Student: What is the target, and where does the binder sit on it?

Tutor: It is a tyrosine-protein phosphatase from Erysipelotrichales, possibly just one domain. The site is a largely hydrophobic strand, the loop following it and the surrounding helices.

Student: Here is the target sequence: MITKKSTKEEVYNSAWFIRKGYKIMPFDNLAYKQLFQLIKEKDGILFHCGSGKDRTGLFAALLLKLFDCDEKTIYADYLYSNKSVEKDLMPRLVQSDFTDEIKEMLLYVCSVHEELLKSSFDEILKRYSSFDEYFEKEYAIDKEVKENLIKKYCHEK

And here is the starting minibinder, 64 residues long: QFHPPPLYRPEGGDPEEILAAMQAFKKEVSEEGDPDAELTVVNLDAEDENGISVTIVNAKDIPV

Here is the predicted structure of the unmutated complex.
């Protein structure tokens, strides 16, 4: 956790850790496997996180990827969570006695970033020949299951 | 055209946004004639040995 007394080094290390996590989260992820299984089995799903934006934001991006959503829409949905950073964090930073450098680093660490999501997608394509292969190997979602899920969750084609 | 299912709110599980999503589900299934439909609520941050936390909520039990 980053606090008012956090050093520059502690803020930097937190940002590095978050970046590294995006290259790990898409693979062998029990929570994601369970949630994709629920999505296959249930008709209504609400998923959320209690405190973090990265795990849930990445899952939502992967779900939109499975549904063949265009890249612009996927990144826009992912970046939408930054509205809460502006609303909740910025006033606290204005009132703080942190230096401008530390404030900027805190905003960076608490926000989601396009390059982080891109690093997950790039890592997937390093390990799998396609996103279709990724979904099949990690989650047992072949093309037939994918088409059934698209019919179930996508309206009016 | 793609319309995502009920999704995570950007504010990390803001209770008001979660309730609004549940109420939207209740309205939708009631209009479809299935007021006893079940909503599966998943918290990705509530990790235990099973990975996620899952709660099943009947639409009739969601406050209006």
């Amino acid at each position: 956790m980053i606090t008012k007394k956090s050093t520059k080094e502690e803020v930097y290390n937190s940002a590095w850790f978050i970046r590294k996590g995006y290259k790990i989260m898409p693979f062998d992820n029990l929570a994601y496997k369970q949630l994709f299984q629920l999505i296959k089995e249930k008709d209504g799903i609400l998923f959320h996180c209690g405190s973090g934006k990265d795990r849930t934001g990445l899952f939502a991006a992967l779900l939109l990827k499975l549904f063949d959503c265009d890249e612009k829409t996927i990144y826009a949905d992912y970046l939408y969570s930054n509205k809460s950073v502006e609303k909740d964090l910025m006033p606290r930073l204005v009132q703080s006695d942190f230096t401008d450098e530390i404030k900027e680093m805190l905003l960076y660490v608490c926000s989601v970033h396009e390059e982080l999501l891109k690093s997950s997608f790039d890592e997937i394509l390093k390990r799998y020949s396609s996103f279709d292969e990724y979904f099949e190997k990690e989650y047992a979602i072949d093309k037939e299951v994918k088409e059934n899920l698209i019919k179930k969750y996508c309206h009016e084609k | 055209q793609f319309h995502p299912p009920p999704l995570y709110r950007p504010e990390g599980g803001d209770p008001e946004e979660i309730l609004a999503a549940m109420q939207a589900f209740k309205k939708e299934v009631s209009e479809e004639g299935d007021p006893d439909a079940e909503l599966t609520v998943v918290n990705l941050d509530a990790e235990d040995e099973n990975g996620i936390s899952v709660t099943i909520v009947n639409a009739k039990d969601i406050p209006v």

How is it held?

Tutor: Structures and binding changes here are all computed predictions, not measurements. The binder's first two strands form backbone hydrogen bonds with the target's Gly44 to His48 strand. Binder Asp45 forms a salt bridge with target Arg55, while the binder's N-terminal tail lies against target Leu64, Phe67 and Tyr153.

Student: What happens to binding when the binder carries Pro10→Leu, in its first strand?

Tutor: It probably stays level, so the starting design stays. Proline rests against target Ser81, whereas leucine meets target Leu46 and hydrogen bonds to the Phe47 backbone. Binder Leu7 gains contact with target Ile45 and Tyr153, but binder Phe2 and Tyr8 lose some packing, which may cancel the gains.

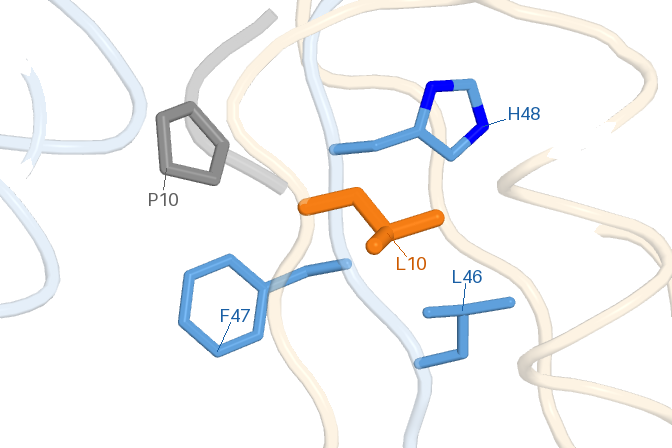
Pro10→Leu near target Leu46, Phe47 and His48, with the old binder overlaid on the new pose, the old side chain gray, the new one orange and target residues blue. Throughout, dashed lines are the polar contacts of just the one model drawn; the text follows the consensus of the predictions, so the two can differ.

Student: Is Gly51→Ala, in the loop before the third strand, an improvement or a regression?

Tutor: A large predicted regression. Glycine only grazes target Leu30 and Gln34, and with alanine the binder cannot be placed reliably. Such light contact explains little, but the loop may need a backbone shape that glycine adopts most easily.

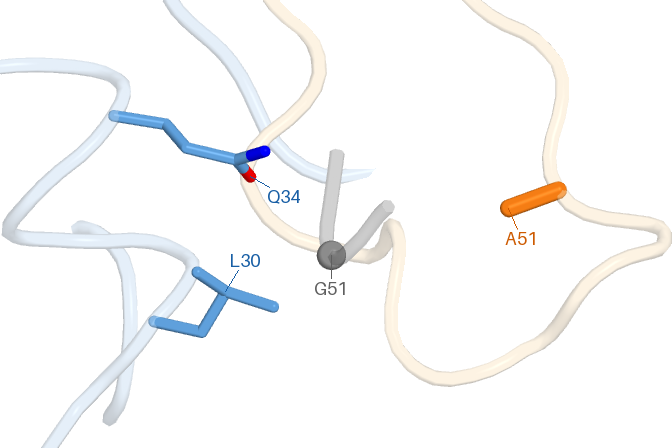
Gly51→Ala overlaid on the earlier pose, beside target Leu30 and Gln34.

Student: What's the verdict on Gly51→Thr?

Tutor: Unfavorable: much weaker predicted binding, again without a trustworthy pose. Threonine branches next to the backbone, which could likewise restrict this loop.

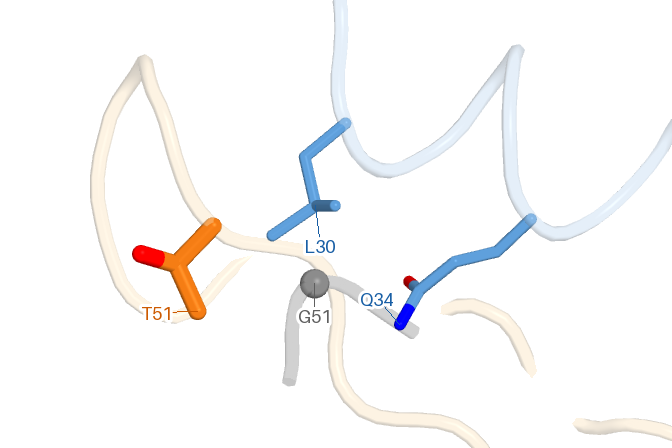
Gly51→Thr overlaid on the earlier pose, beside target Leu30 and Gln34.

Student: What happens with Pro10→Asn?

Tutor: Binding probably improves, and this candidate becomes the best design so far. Asparagine gives up target Ser81 and only brushes Thr56, while binder Leu7 gains target Ile45 and Tyr153. Removing proline may let the strand settle, but leucine brought the same Leu7 contacts without a benefit, so they don't fully explain asparagine's advantage.

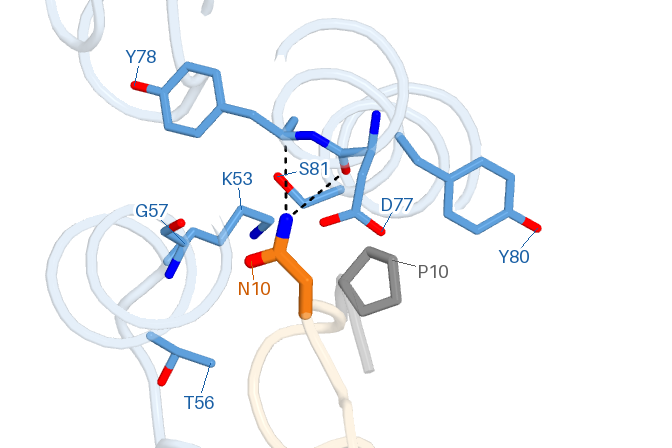
Pro10→Asn among target residues including Thr56, Asp77 and Ser81.

Student: Does Ile52→Thr, in the third strand, improve on that or fall behind?

Tutor: It is predicted to fall behind. Isoleucine lies against target Ala31 and Gln34, but the smaller, polar threonine hardly reaches Gln34, and binder Asn50 loses its hydrogen bond to that residue. Despite new contacts near the binder's N-terminus, this helix face seems to want hydrophobic cover.

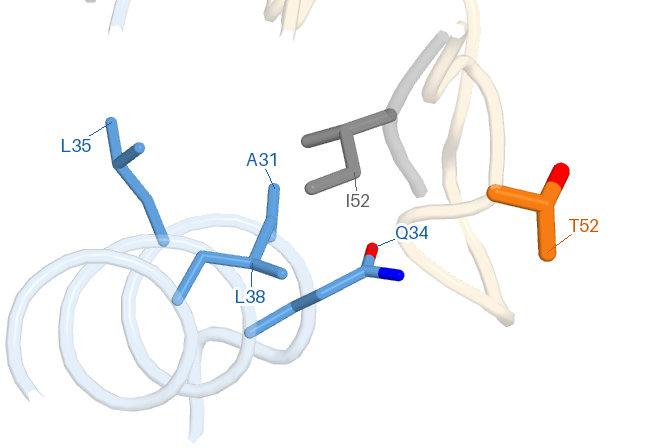
Ile52→Thr facing target Ala31, Gln34, Leu35 and Leu38.

Student: What's the verdict on Val42→Gln, in the second strand?

Tutor: Unfavorable: far weaker modelled binding, with no dependable placement. Valine nestles against target Leu35 and Phe47 while its backbone pairs with Leu46 and His48. Glutamine would likely bury a longer, polar side chain among groups that cannot hydrogen bond to it.

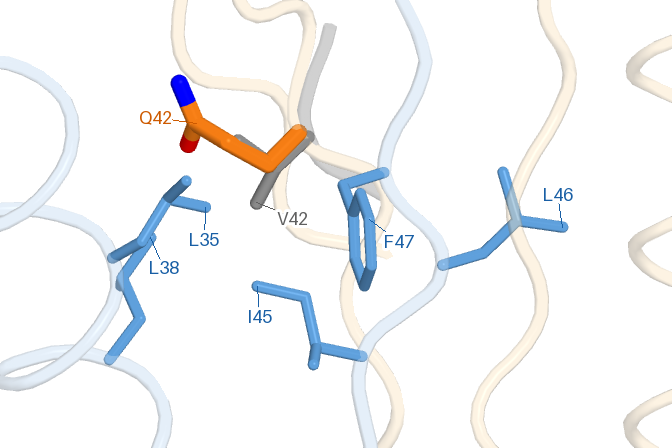
Val42→Gln with target Leu35, Leu38, Ile45, Leu46 and Phe47.

Student: What happens with Ile18→Leu, in the binder's helix?

Tutor: Binding probably deteriorates. Isoleucine contacts target His48, and leucine keeps that and adds Leu46, so the contacts don't explain the decline. The different branching may simply fit less well.

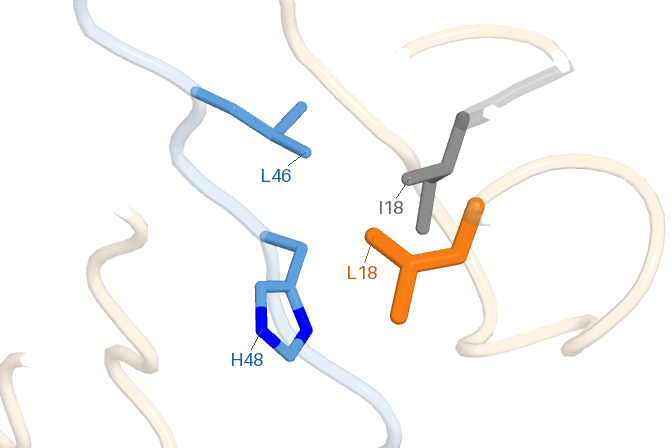
Ile18→Leu beside target Leu46 and His48.

Student: Is Pro6→His, just before the first strand, a gain or a loss?

Tutor: A predicted gain, and the new best design so far. Proline has no steady partner, whereas histidine leans on target Asp43, hydrogen bonds to it and pairs with the Ile45 backbone. A hydrogen bond donor plausibly suits that acidic neighbor. The tail shifts too, with binder Phe2 leaving target Cys154 and making a backbone hydrogen bond to Asp77.

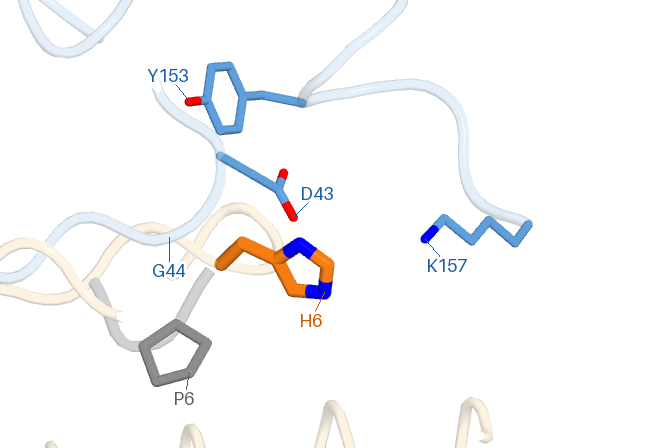
Pro6→His near target Asp43, Gly44 and Tyr153, with the old binder overlaid on the new pose.

Student: What's the verdict on Asn43→Thr, in the binder's second strand?

Tutor: Unfavorable: binding is expected to weaken. Threonine keeps asparagine's contact with target His48 and adds a hydrogen bond to it. However, binder His6 loses its hold on target Asp43, and binder Leu44 loses its backbone hydrogen bond to Arg55. Those losses apparently outweigh the local gain.

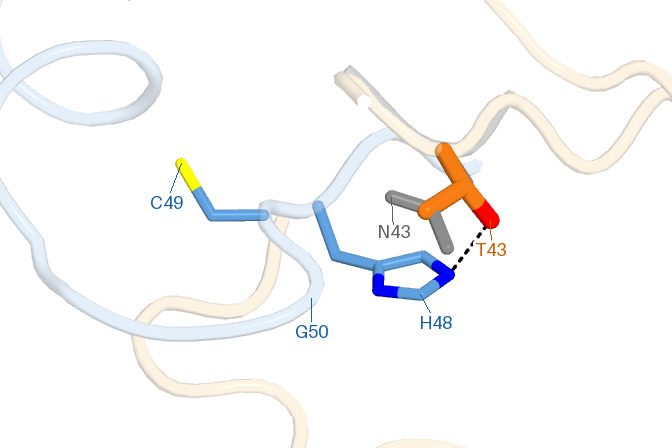
Asn43→Thr beside target His48, Cys49 and Gly50.

Student: What happens when the tail carries Pro4→Phe?

Tutor: Binding probably improves, making this the best design so far. Proline reaches only target Tyr153, while phenylalanine also covers Leu64, Phe67 and Cys154. Binder Phe2 now settles against target Phe47, Ala60 and Leu63. The two rings seem to fill this hydrophobic surface well.

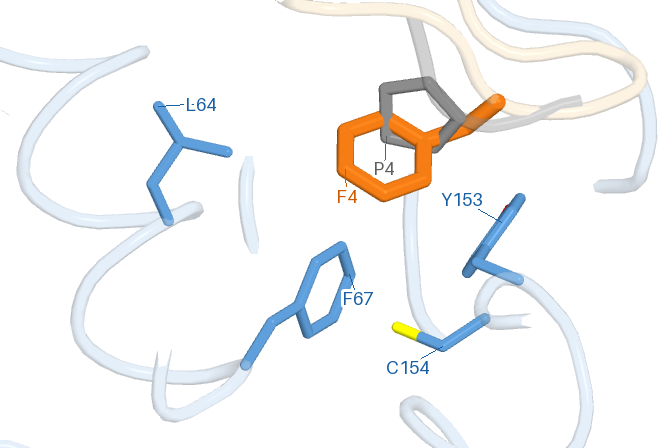
Pro4→Phe with target Leu64, Phe67, Tyr153 and Cys154.

Student: Is Leu7→Gly, in the first strand, an improvement or a regression?

Tutor: A severe predicted regression. Leucine sits among target Ile45, Phe47 and Tyr153, while glycine scarcely meets Ile45. Binder Phe2 also slides from target Phe47, Ala60 and Leu63 toward Phe67, Cys69 and Cys154. Removing the side chain probably leaves a gap and loosens the strand.

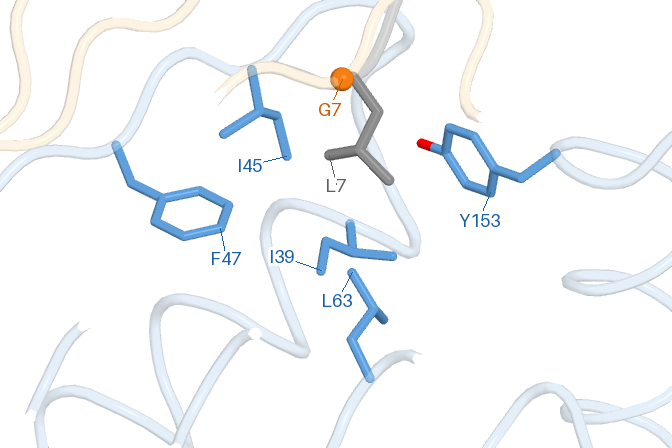
Leu7→Gly with target residues including Ile45, Phe47 and Tyr153.

Student: What's the verdict on Gly51→Leu?

Tutor: Unfavorable: weaker predicted binding. Glycine's faint contact with target Leu30 and Gln34 becomes equally faint contact with Ala31 and Gln34, and binder Gly13 loses its backbone bond to target Gly50. The drop is milder than with alanine or threonine, though on a different background, so backbone shape seems a likelier explanation than bulk.

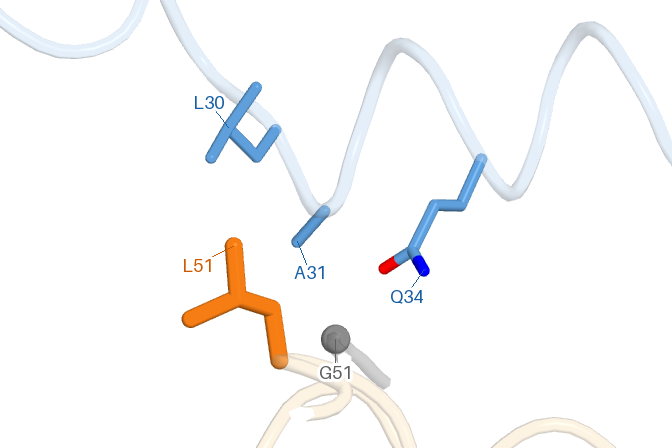
Gly51→Leu beside target Leu30, Ala31 and Gln34.

Student: What happens with His6→Pro, restoring the original residue?

Tutor: Binding probably deteriorates sharply. Proline keeps the backbone bond with target Ile45 but loses both the hydrogen bond and the packing with Asp43. That suggests histidine's side chain matters beyond the strand pairing.

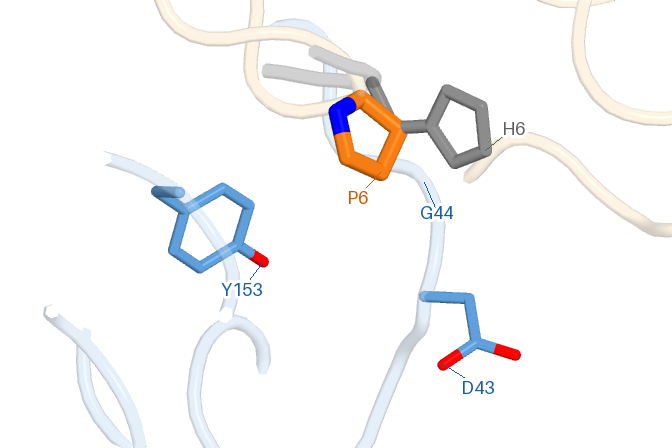
His6→Pro near target Asp43, Gly44 and Tyr153.

Student: Is Arg9→Val, in the first strand, a step forward or back?

Tutor: A predicted step back. Arginine stretches along target Phe47, Thr56 and Ala60 and forms a salt bridge with Asp77. Valine makes only glancing contacts, and binder Phe2 loses target Phe47 and its hydrogen bond to Asp77. Even with some new contacts nearby, a short, neutral side chain seems unable to replace arginine's reach and charge.

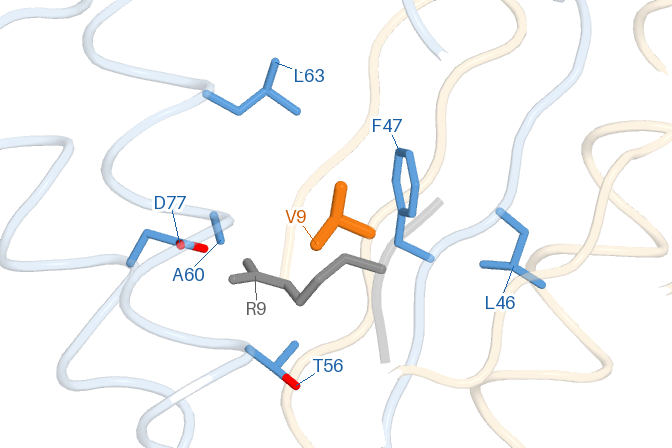
Arg9→Val with target residues including Phe47, Thr56, Ala60 and Asp77.

Student: What's the verdict on Val41→Ile, in the second strand?

Tutor: Indifferent: no real predicted change, so valine stays. Both branched side chains rest on target Leu46, and the extra carbon finds no new partner.

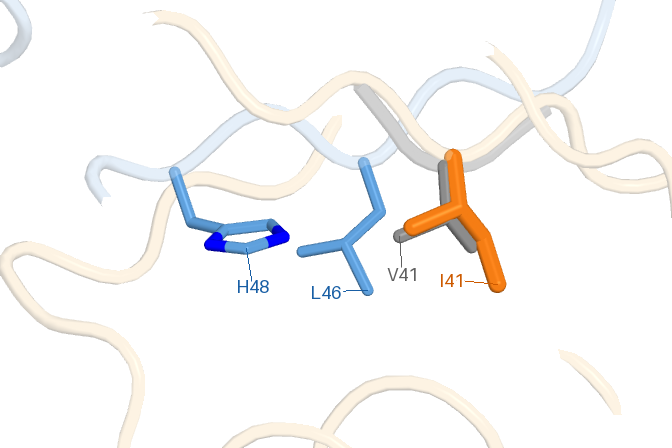
Val41→Ile beside target Leu46 and His48.

Student: What happens with Leu44→Tyr, just after the second strand?

Tutor: Binding probably deteriorates greatly. Leucine contacts target Leu35 and Arg55, and tyrosine adds Ala31, Tyr32 and Thr56. It keeps the backbone bond with His48 but loses the one to Arg55. Binder Gly13 also loses its bond to target Gly50, while other contacts shuffle. The bulky ring may push the binder off its seat.

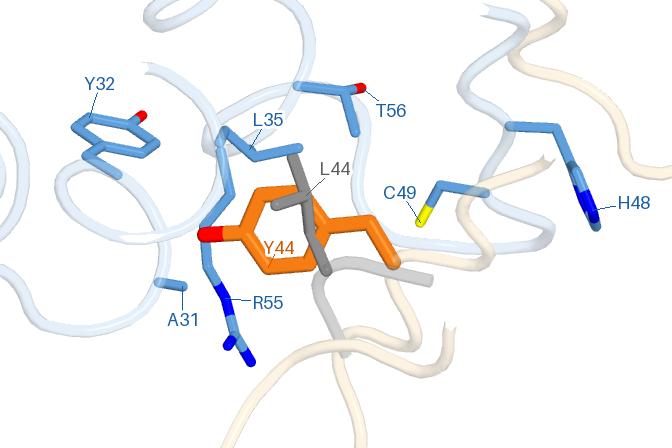
Leu44→Tyr with target residues including Tyr32, Leu35, His48 and Arg55.

Student: Which design comes out best overall?

Tutor: The one carrying Pro4→Phe, Pro6→His and Pro10→Asn. It is predicted to bind far better than the start, with a confidently modelled interface.

Its sequence is: QFHFPHLYRNEGGDPEEILAAMQAFKKEVSEEGDPDAELTVVNLDAEDENGISVTIVNAKDIPV

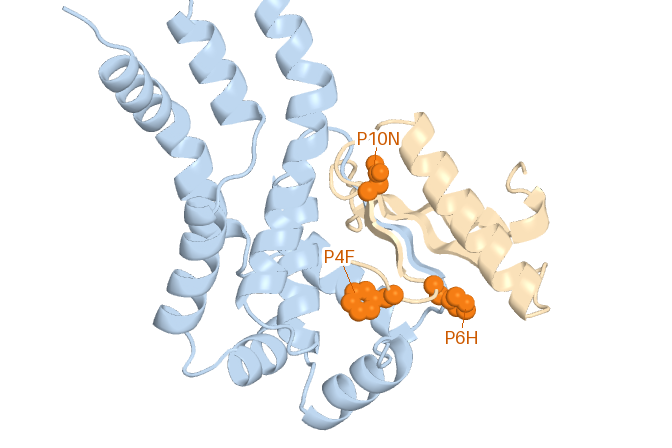
The final complex, with the target pale blue, the binder pale orange and the side chains changed from the start as orange spheres.

Student: So what does this target want from a binder?

Tutor: The predictions favor backbone pairing with the target's Gly44 to His48 strand, supported by well-fitted hydrophobic side chains. On the binder, that means aromatic Phe2 and Phe4 over the patch around target Leu63, Leu64 and Phe67, Leu7 against Ile45, Phe47 and Tyr153, a compact Val42 against Leu35 and Phe47, and Ile52 against Ala31 and Gln34. Binder position 41 accepts valine or isoleucine.

They also favor polar partners for the target's charges: binder His6 for Asp43, Arg9 for Asp77, and Asp45, never varied here, for Arg55. Asparagine is preferred at binder positions 10 and 43, isoleucine at 18 and glycine at 51.

They disfavor proline at binder positions 4, 6 and 10, polar replacements at 42 and 52, shortened side chains at 7 and 9, and a bulky ring at 44. Extra contacts are no guarantee of better predicted binding, especially when existing hydrogen bonds are lost along the way.